# Editing a helical minibinder against UreE

An aspartate stood out on a loop of the target, with a tyrosine, a leucine and an arginine of the starting binder gathered around it. That target was the urease accessory protein UreE from Alphaproteobacteria, possibly a single domain of it, and the binder was a 93-residue minibinder. The structures here were modeled, so every effect on binding is a prediction and not a measurement.

Target sequence: MFLVKSVITSPTSNAKLKCSLNYSDRFLRRKRLLTDCGIDFLIDLEKATNLNHGDQLELDDENLVEIIAKPELLAAITGSNMLEYAWHIGNRHTPAQVEQTRILIQHDHVIEHMIEHLGGIITHVTEPFTPLGGAYGHGRTHSHEHVKSTHAHAH

Starting binder: GKRAVRQFKKKYKKAMKLVRKIARLFKKGASIKRLKRLLRKLLKKIASMIFHGPDNEGVLSPAQSAELDALYAEVKDNYFELLRLVRIRAAAQ

A model of the two together, with the target as the first chain:
Amino acid sequence: MFLVKSVITSPTSNAKLKCSLNYSDRFLRRKRLLTDCGIDFLIDLEKATNLNHGDQLELDDENLVEIIAKPELLAAITGSNMLEYAWHIGNRHTPAQVEQTRILIQHDHVIEHMIEHLGGIITHVTEPFTPLGGAYGHGRTHSHEHVKSTHAHAH
Amino acid sequence: GKRAVRQFKKKYKKAMKLVRKIARLFKKGASIKRLKRLLRKLLKKIASMIFHGPDNEGVLSPAQSAELDALYAEVKDNYFELLRLVRIRAAAQ
């Protein structure tokens, strides 16, 4: 087992190790993880942090682990009123990847149904999800994206 | 809770016992391979101190939380210091 020593957001070196995580699994503070090849490591950050695709983790043995956005089920939104769809998605604090010709969101029956009622076209795809940076209009720390405050039970 | 604090302190004591063992073996010139293996075991104990806490925000007072954070930080600081010492010796060989 290794400990993450630092997070590198502008890497200049290639990492030999990779860790593939979907979007929800990339928001972390303290967690035990496996690299794609099965190396066991601990992340332990001062604050919950959104790890982006291409970020690197420096392990305490000085090996580098690259974070890879794991392909996941997404809804691809197209249609004649893309600005309206984007406004409604943003109004719900939904993470969204905004591309030139489409918007991607995580598969969500309720939001997809709303978009369809607005005349939007939904296609399901399996792709890496890199929503627009919660730097910062939509941080996952808001009440909707704020993990719902369901702490629970942890112990 | 008091139960959560006791369980955490039990893990802390076990982790610090291993810290002291590694320090003694380092001073006695134990092999780098053995010292690295024990440091990995210590890191597994550190990881278990995270998973066995209850929901800390709902169960611990601010004073209890600060105390447990300080004990946790102490174990991590010893891990890093021992790791640093072992690496210095390994580089000298």

The aspartate was Asp60. The site also took in the target's N-terminal Met1, Phe2 and Leu3, and the strand residues Arg30, Leu42 and Asp44. Helix 2 of the binder lay against the N-terminus and Leu42, while helix 3 reached both aspartates. Each trial made one edit to the template, meaning the best design up to that point, and was compared with it.

Trial 1. Pro54Met, in helix 2, sent computed binding sharply up. The proline had no lasting contact with the target, whereas methionine rested against target Arg30. The binder also shifted, bringing its Ile50 onto target Asp44 and its Phe51 onto target Leu42. Proline tends to disturb helices, so the gain may have reflected a more regular backbone as well as new packing. This variant became the template.

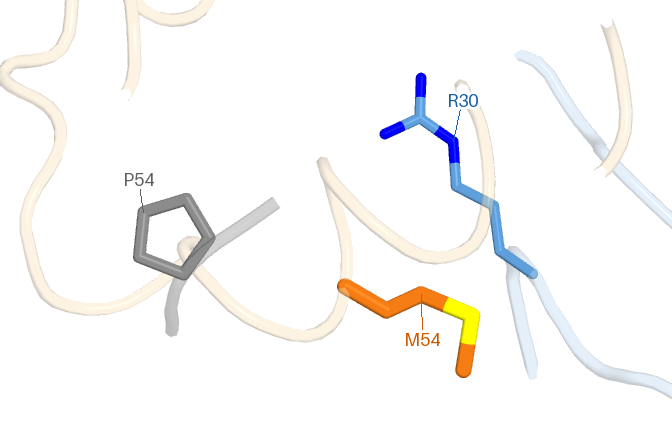
Pro54Met beside target Arg30, with the old binder laid onto the new pose, the old side chain in gray, the new one in orange and the target in blue. Dashes in these pictures mark polar contacts in a single prediction; some don't hold up in repeat predictions, and the text doesn't count them.

Trial 2. Met54Gln was inferior by the score. Glutamine formed a hydrogen bond to the backbone of target Arg30 in place of methionine's packing on that residue. The side chains are similar in length, which suggested that nonpolar contact suited this spot better. Methionine stayed.

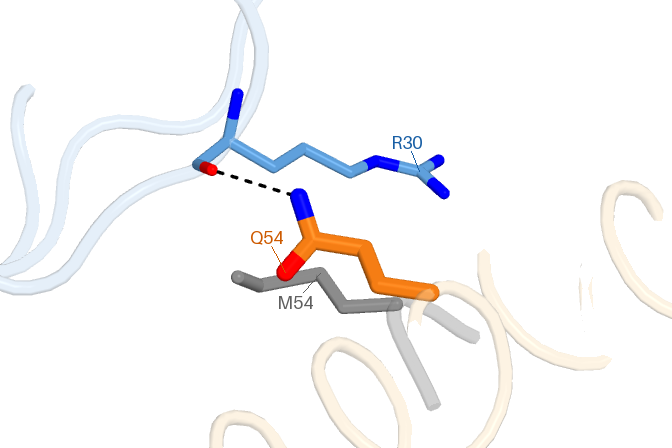
Met54Gln next to target Arg30.

Trial 3. Phe51Trp, in helix 2, was expected to reduce affinity and was dropped. Both rings lay against target Arg32 and Leu42, so the contacts did not explain the loss. The larger indole may simply have fitted less comfortably.

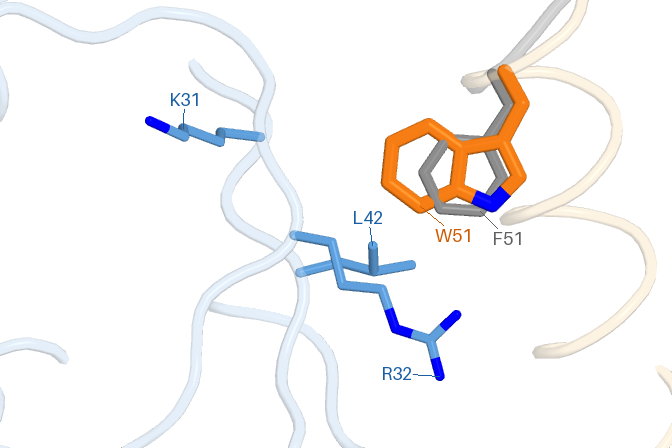
Phe51Trp with target Lys31, Arg32 and Leu42.

Trial 4. Phe80Thr, in helix 3, left computed binding about level. Phenylalanine had touched target Leu3, Lys5 and Asp60, while threonine found no regular partner. The binder moved, however, and its Arg40, Lys44 and Ala47 settled against target Phe2, Met1 and Leu42, respectively, perhaps making up the difference. The template kept phenylalanine.

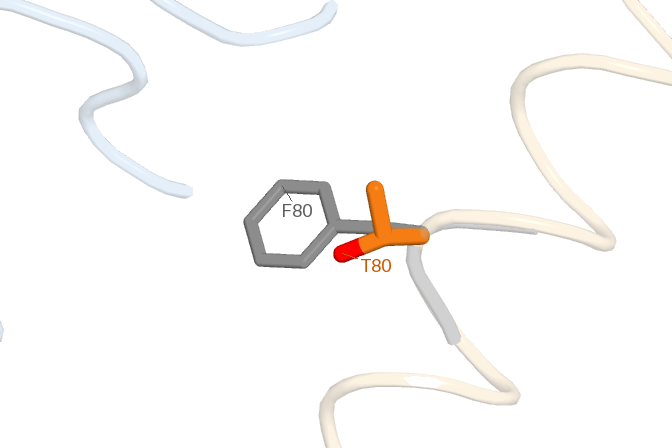
Phe80Thr, with the old binder laid onto the new pose and no target residue near enough to draw.

Trial 5. Leu43Arg, in helix 2, was superior by the score. Leucine had offered only nonpolar contact with target Met1, Phe2 and Leu3. Arginine still lay along Phe2 and Leu3, and it added a hydrogen bond to the Met1 backbone and a salt bridge to target Asp60. Its hydrocarbon stem and charged tip seemed well matched to a greasy patch beside an acid. The edit was carried forward.

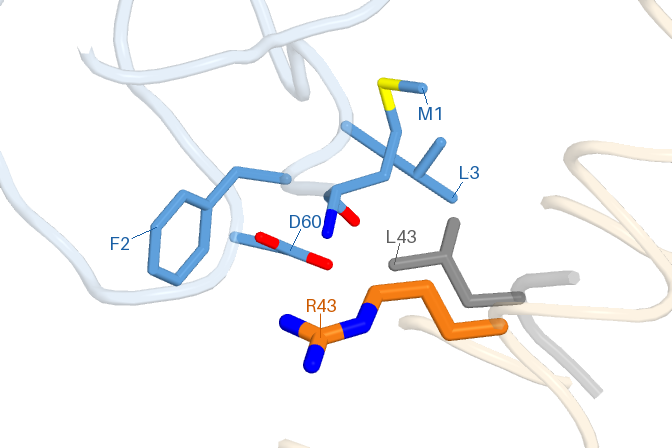
Leu43Arg among target Met1, Phe2, Leu3 and Asp60.

Trial 6. With Tyr79Arg, in helix 3, computed binding went steeply down. Tyrosine had pressed against target Leu3 and Asp60 while hydrogen bonding to the aspartate. Arginine replaced all of this with a salt bridge to Asp60. An opposite charge was apparently a poor substitute for a ring that combined packing with a polar bond, and tyrosine remained.

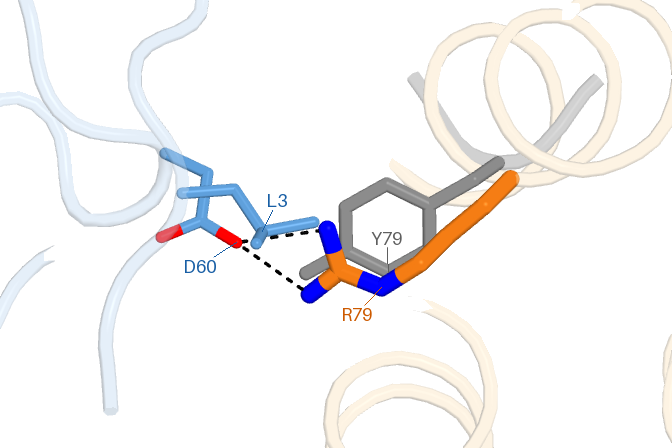
Tyr79Arg with target Leu3 and Asp60.

Trial 7. Ala47Phe, in helix 2, made little difference by the score. Alanine had only grazed target Leu42, and the ring reached Met1, Phe2 and Leu3 as well. Meanwhile, binder Arg43 lost its hydrogen bond to Met1, and both it and binder Ile46 came off Leu3. The ring seemed to take over surface its neighbors had already covered, and it was not adopted.

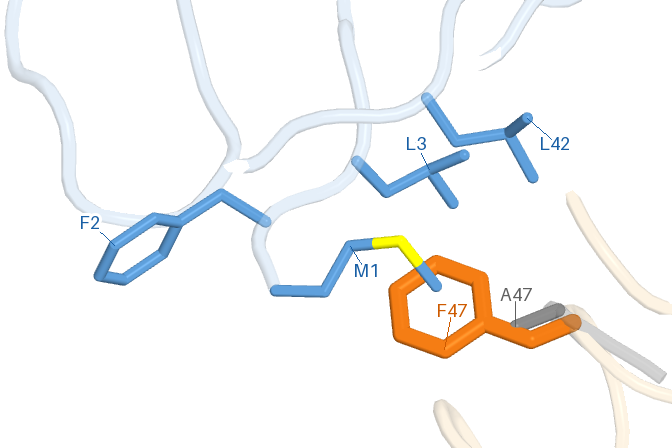
Ala47Phe among target Met1, Phe2, Leu3 and Leu42.

Trial 8. Arg43Glu lowered computed binding. Glutamate still touched target Leu3, but gave up the Phe2 contact and the hydrogen bond to Met1. It also put a negative charge near target Asp60, where arginine had made a salt bridge, so repulsion probably added to the cost. Arginine was retained.

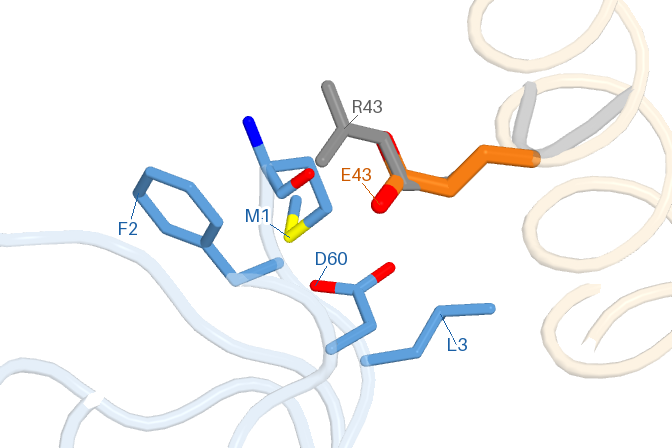
Arg43Glu with target Met1, Phe2, Leu3 and Asp60, the old binder laid onto the new pose.

Trial 9. Ile50Leu, in helix 2, was expected to leave affinity much the same. Leucine preserved isoleucine's packing on target Leu42 and Asp44 and also reached Arg30. The position appeared to accept either branching pattern in a nonpolar side chain of this size. The template did not change.

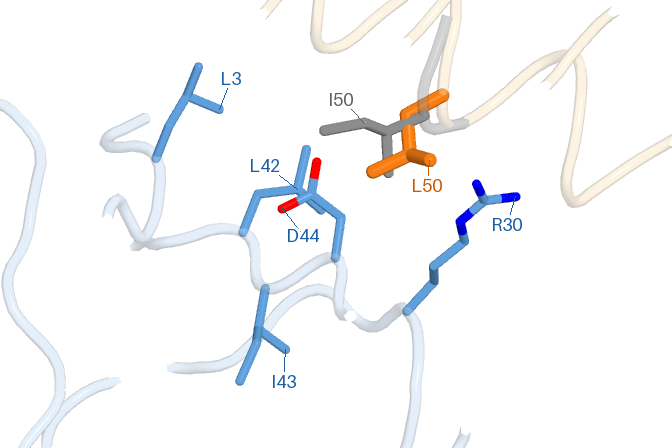
Ile50Leu with target Leu3, Arg30, Leu42, Ile43 and Asp44.

Trial 10. Arg87Glu, in helix 3, proved inferior by the score. Arginine had hydrogen bonded to the backbone of target Asp60 and leaned on Glu62. Glutamate did neither, and it brought its own negative charge close to Glu62. This acidic stretch of the target likely disfavored another acid, and the edit was set aside.

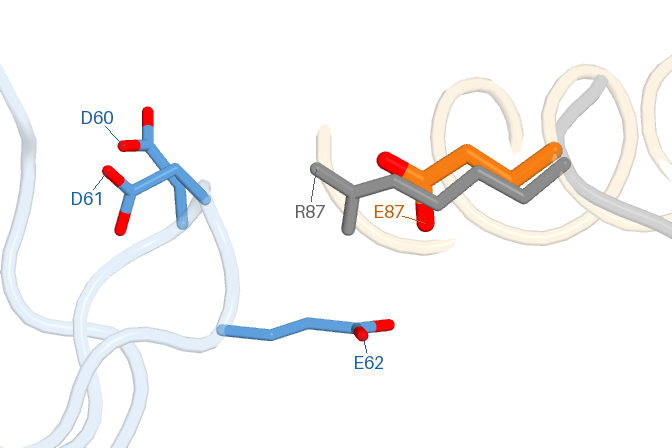
Arg87Glu near target Asp60, Asp61 and Glu62.

Trial 11. After Phe51Thr, computed binding held roughly steady. The ring had covered target Met1, Arg32 and Leu42, whereas threonine made no persistent contact. The contacts did not explain why this cost so little, though the result suggested that the ring contributed less than its footprint implied. Phenylalanine stayed in the template.

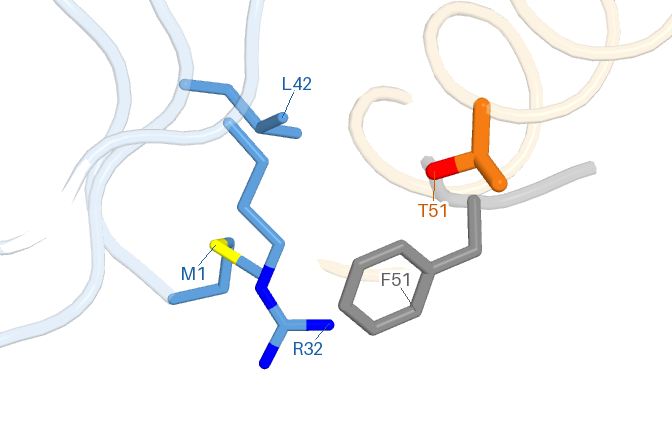
Phe51Thr with target Met1, Arg32 and Leu42.

Trial 12. Phe51Leu roughly tied with the template by the score and was not carried forward. Leucine kept the contact with target Leu42 and let go of Met1 and Arg32. Taken with the threonine and tryptophan variants, this pointed to a position that tolerated shrinking better than growing.

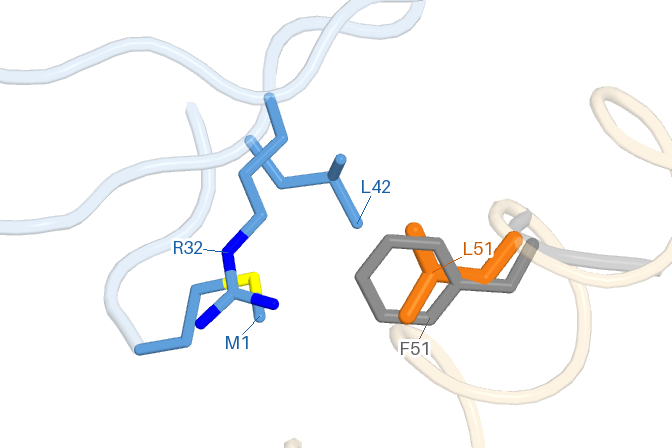
Phe51Leu beside target Met1, Arg32 and Leu42.

Trial 13. Phe80Val was expected to reduce affinity, so the template stood. Valine held on to target Lys5 but lost the ring's contact with Asp60. Elsewhere, binder Tyr79 came off target Leu3, and binder Arg87 gained a salt bridge to target Glu62 while nearing the like charge of Lys5. Since threonine had been tolerated here on an earlier template, these knock-on changes may have mattered more than the missing ring.

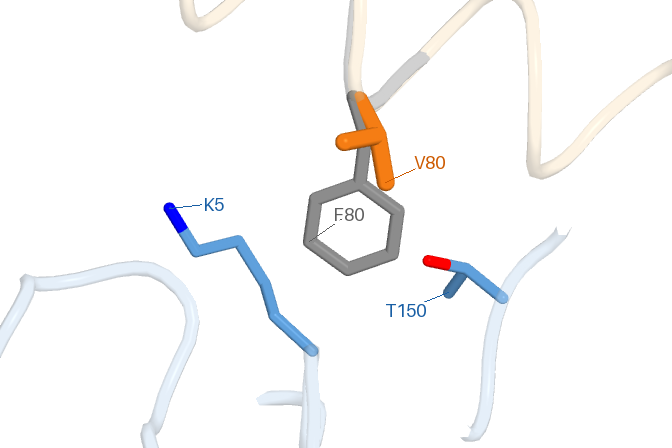
Phe80Val with target Lys5 and Thr150, the old binder laid onto the new pose.

Trial 14. Ile50Arg brought computed binding down. Arginine maintained the packing on target Leu42 and Asp44 and formed a salt bridge with the latter, but it also lay against the positively charged target Arg30. In addition, binder Phe51 left Leu42, and binder Asp69 lost its salt bridge to target Arg29. Repulsion and disturbed neighbors plausibly outweighed the new ion pair. Isoleucine was kept.

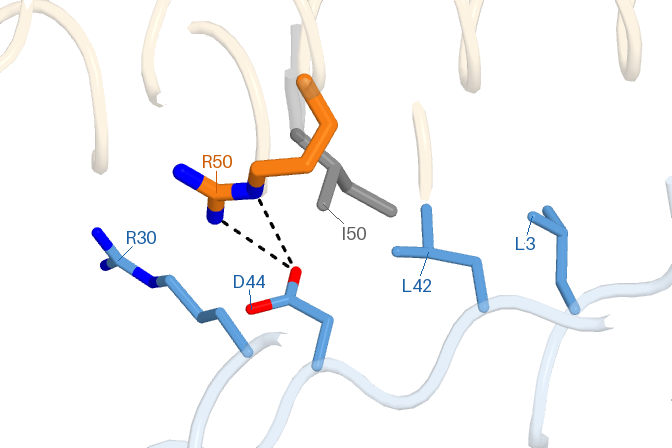
Ile50Arg among target Leu3, Arg30, Leu42 and Asp44.

Trial 15. Tyr79His was inferior by the score and went no further. Histidine preserved the hydrogen bond to target Asp60 without tyrosine's packing on Leu3 and Asp60. As with arginine at this position, a polar link alone appeared insufficient.

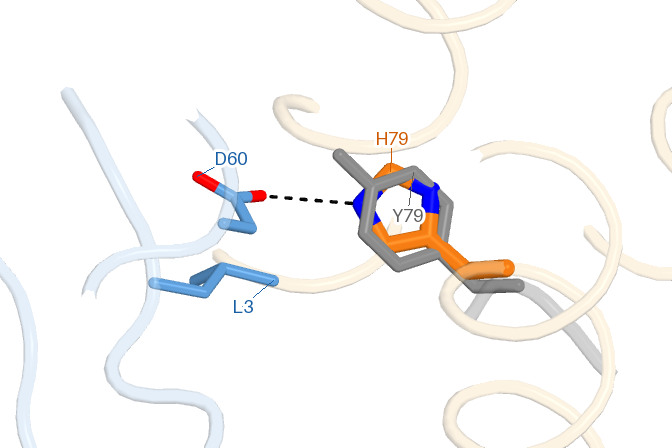
Tyr79His beside target Leu3 and Asp60.

Trial 16. For Arg43His, the expectation was reduced affinity. Histidine still hydrogen bonded to the backbone of target Met1 and touched Leu3, but the Phe2 contact and the Asp60 salt bridge disappeared. Binder Tyr79 also slipped off Leu3. Being shorter and mostly neutral, histidine probably could not serve both the N-terminus and the acid. Arginine remained.

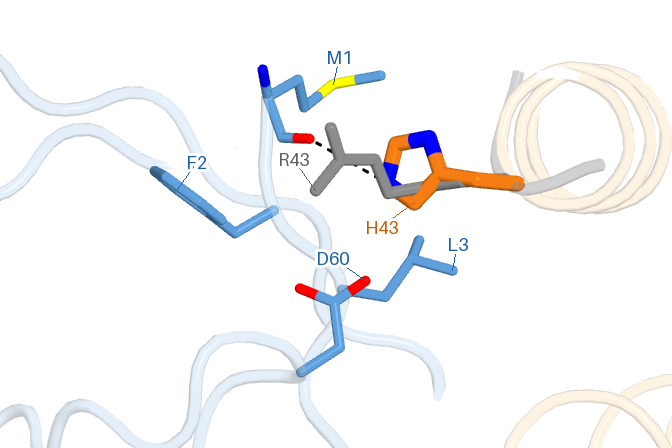
Arg43His with target Met1, Phe2, Leu3 and Asp60.

Trial 17. Tyr72Leu, in helix 3, was expected to enhance affinity and entered the template. Tyrosine had packed against target Asp44 and hydrogen bonded to it, while leucine merely brushed Arg30 and Asp44. The contacts did not account for the gain. Leucine's strong preference for helices was one possible reason.

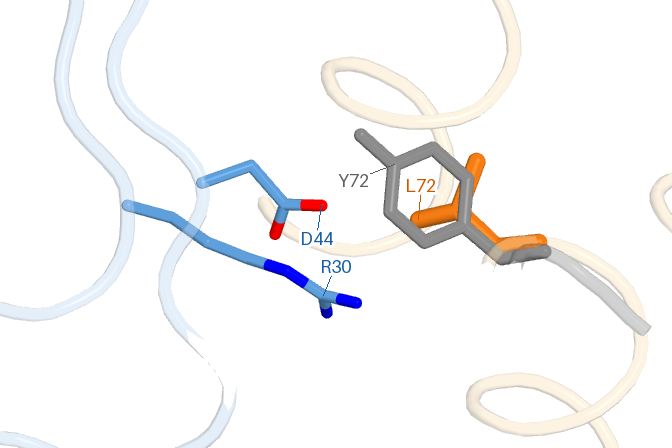
Tyr72Leu near target Arg30 and Asp44.

Trial 18. Leu83Trp, in helix 3, produced no clear change in computed binding. Leucine had rested on target Asp60, but tryptophan did not settle against the target. Binder Arg87 gained a salt bridge to target Glu62 as binder Arg43 lost its packing on target Met1, and these changes may have balanced out. The edit was not kept.

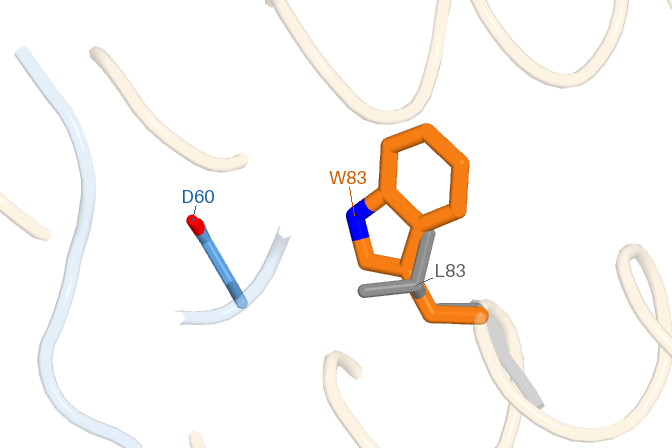
Leu83Trp beside target Asp60.

The best design overall combined Pro54Met, Leu43Arg and Tyr72Leu. It was far superior to the start by the score, and its interface was predicted with confidence.

Final binder: GKRAVRQFKKKYKKAMKLVRKIARLFKKGASIKRLKRLLRKLRKKIASMIFHGMDNEGVLSPAQSAELDALLAEVKDNYFELLRLVRIRAAAQ

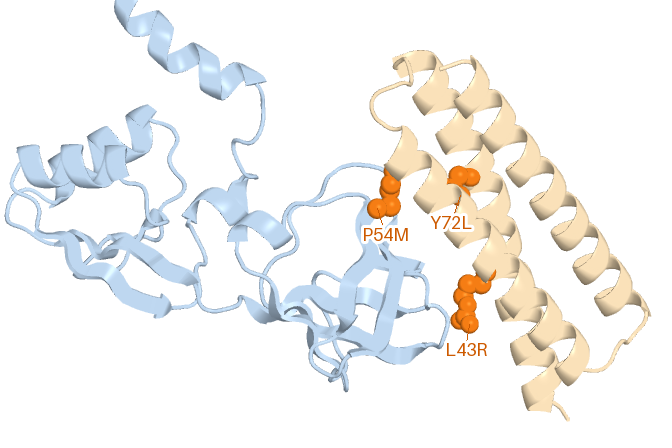
The final complex, with the target in pale blue, the binder in pale orange and the side chains that differ from the start as orange spheres.

The predictions favored a binder that joined the target's nonpolar N-terminus to its Asp60 loop, using side chains able both to pack and to make polar bonds. Arginine at binder position 43 and tyrosine at 79 did this best, supported by arginine at 87 beside the acidic loop. Over the strands bearing target Arg30, Leu42 and Asp44, the models preferred nonpolar binder residues: methionine at 54, isoleucine or leucine at 50, and leucine at 72. Binder Asp69 and Lys76 made salt bridges in that region too, but were never edited.

Binder positions 47, 51 and 83 each accepted a substitution without predicted gain, and position 80 gave mixed results. The predictions argued against acids at 43 or 87, histidine at 43, arginine at 50, tryptophan at 51, proline or glutamine at 54, and valine at 80. They also disfavored giving up the packing of binder Tyr79 for a polar contact alone, even a salt bridge.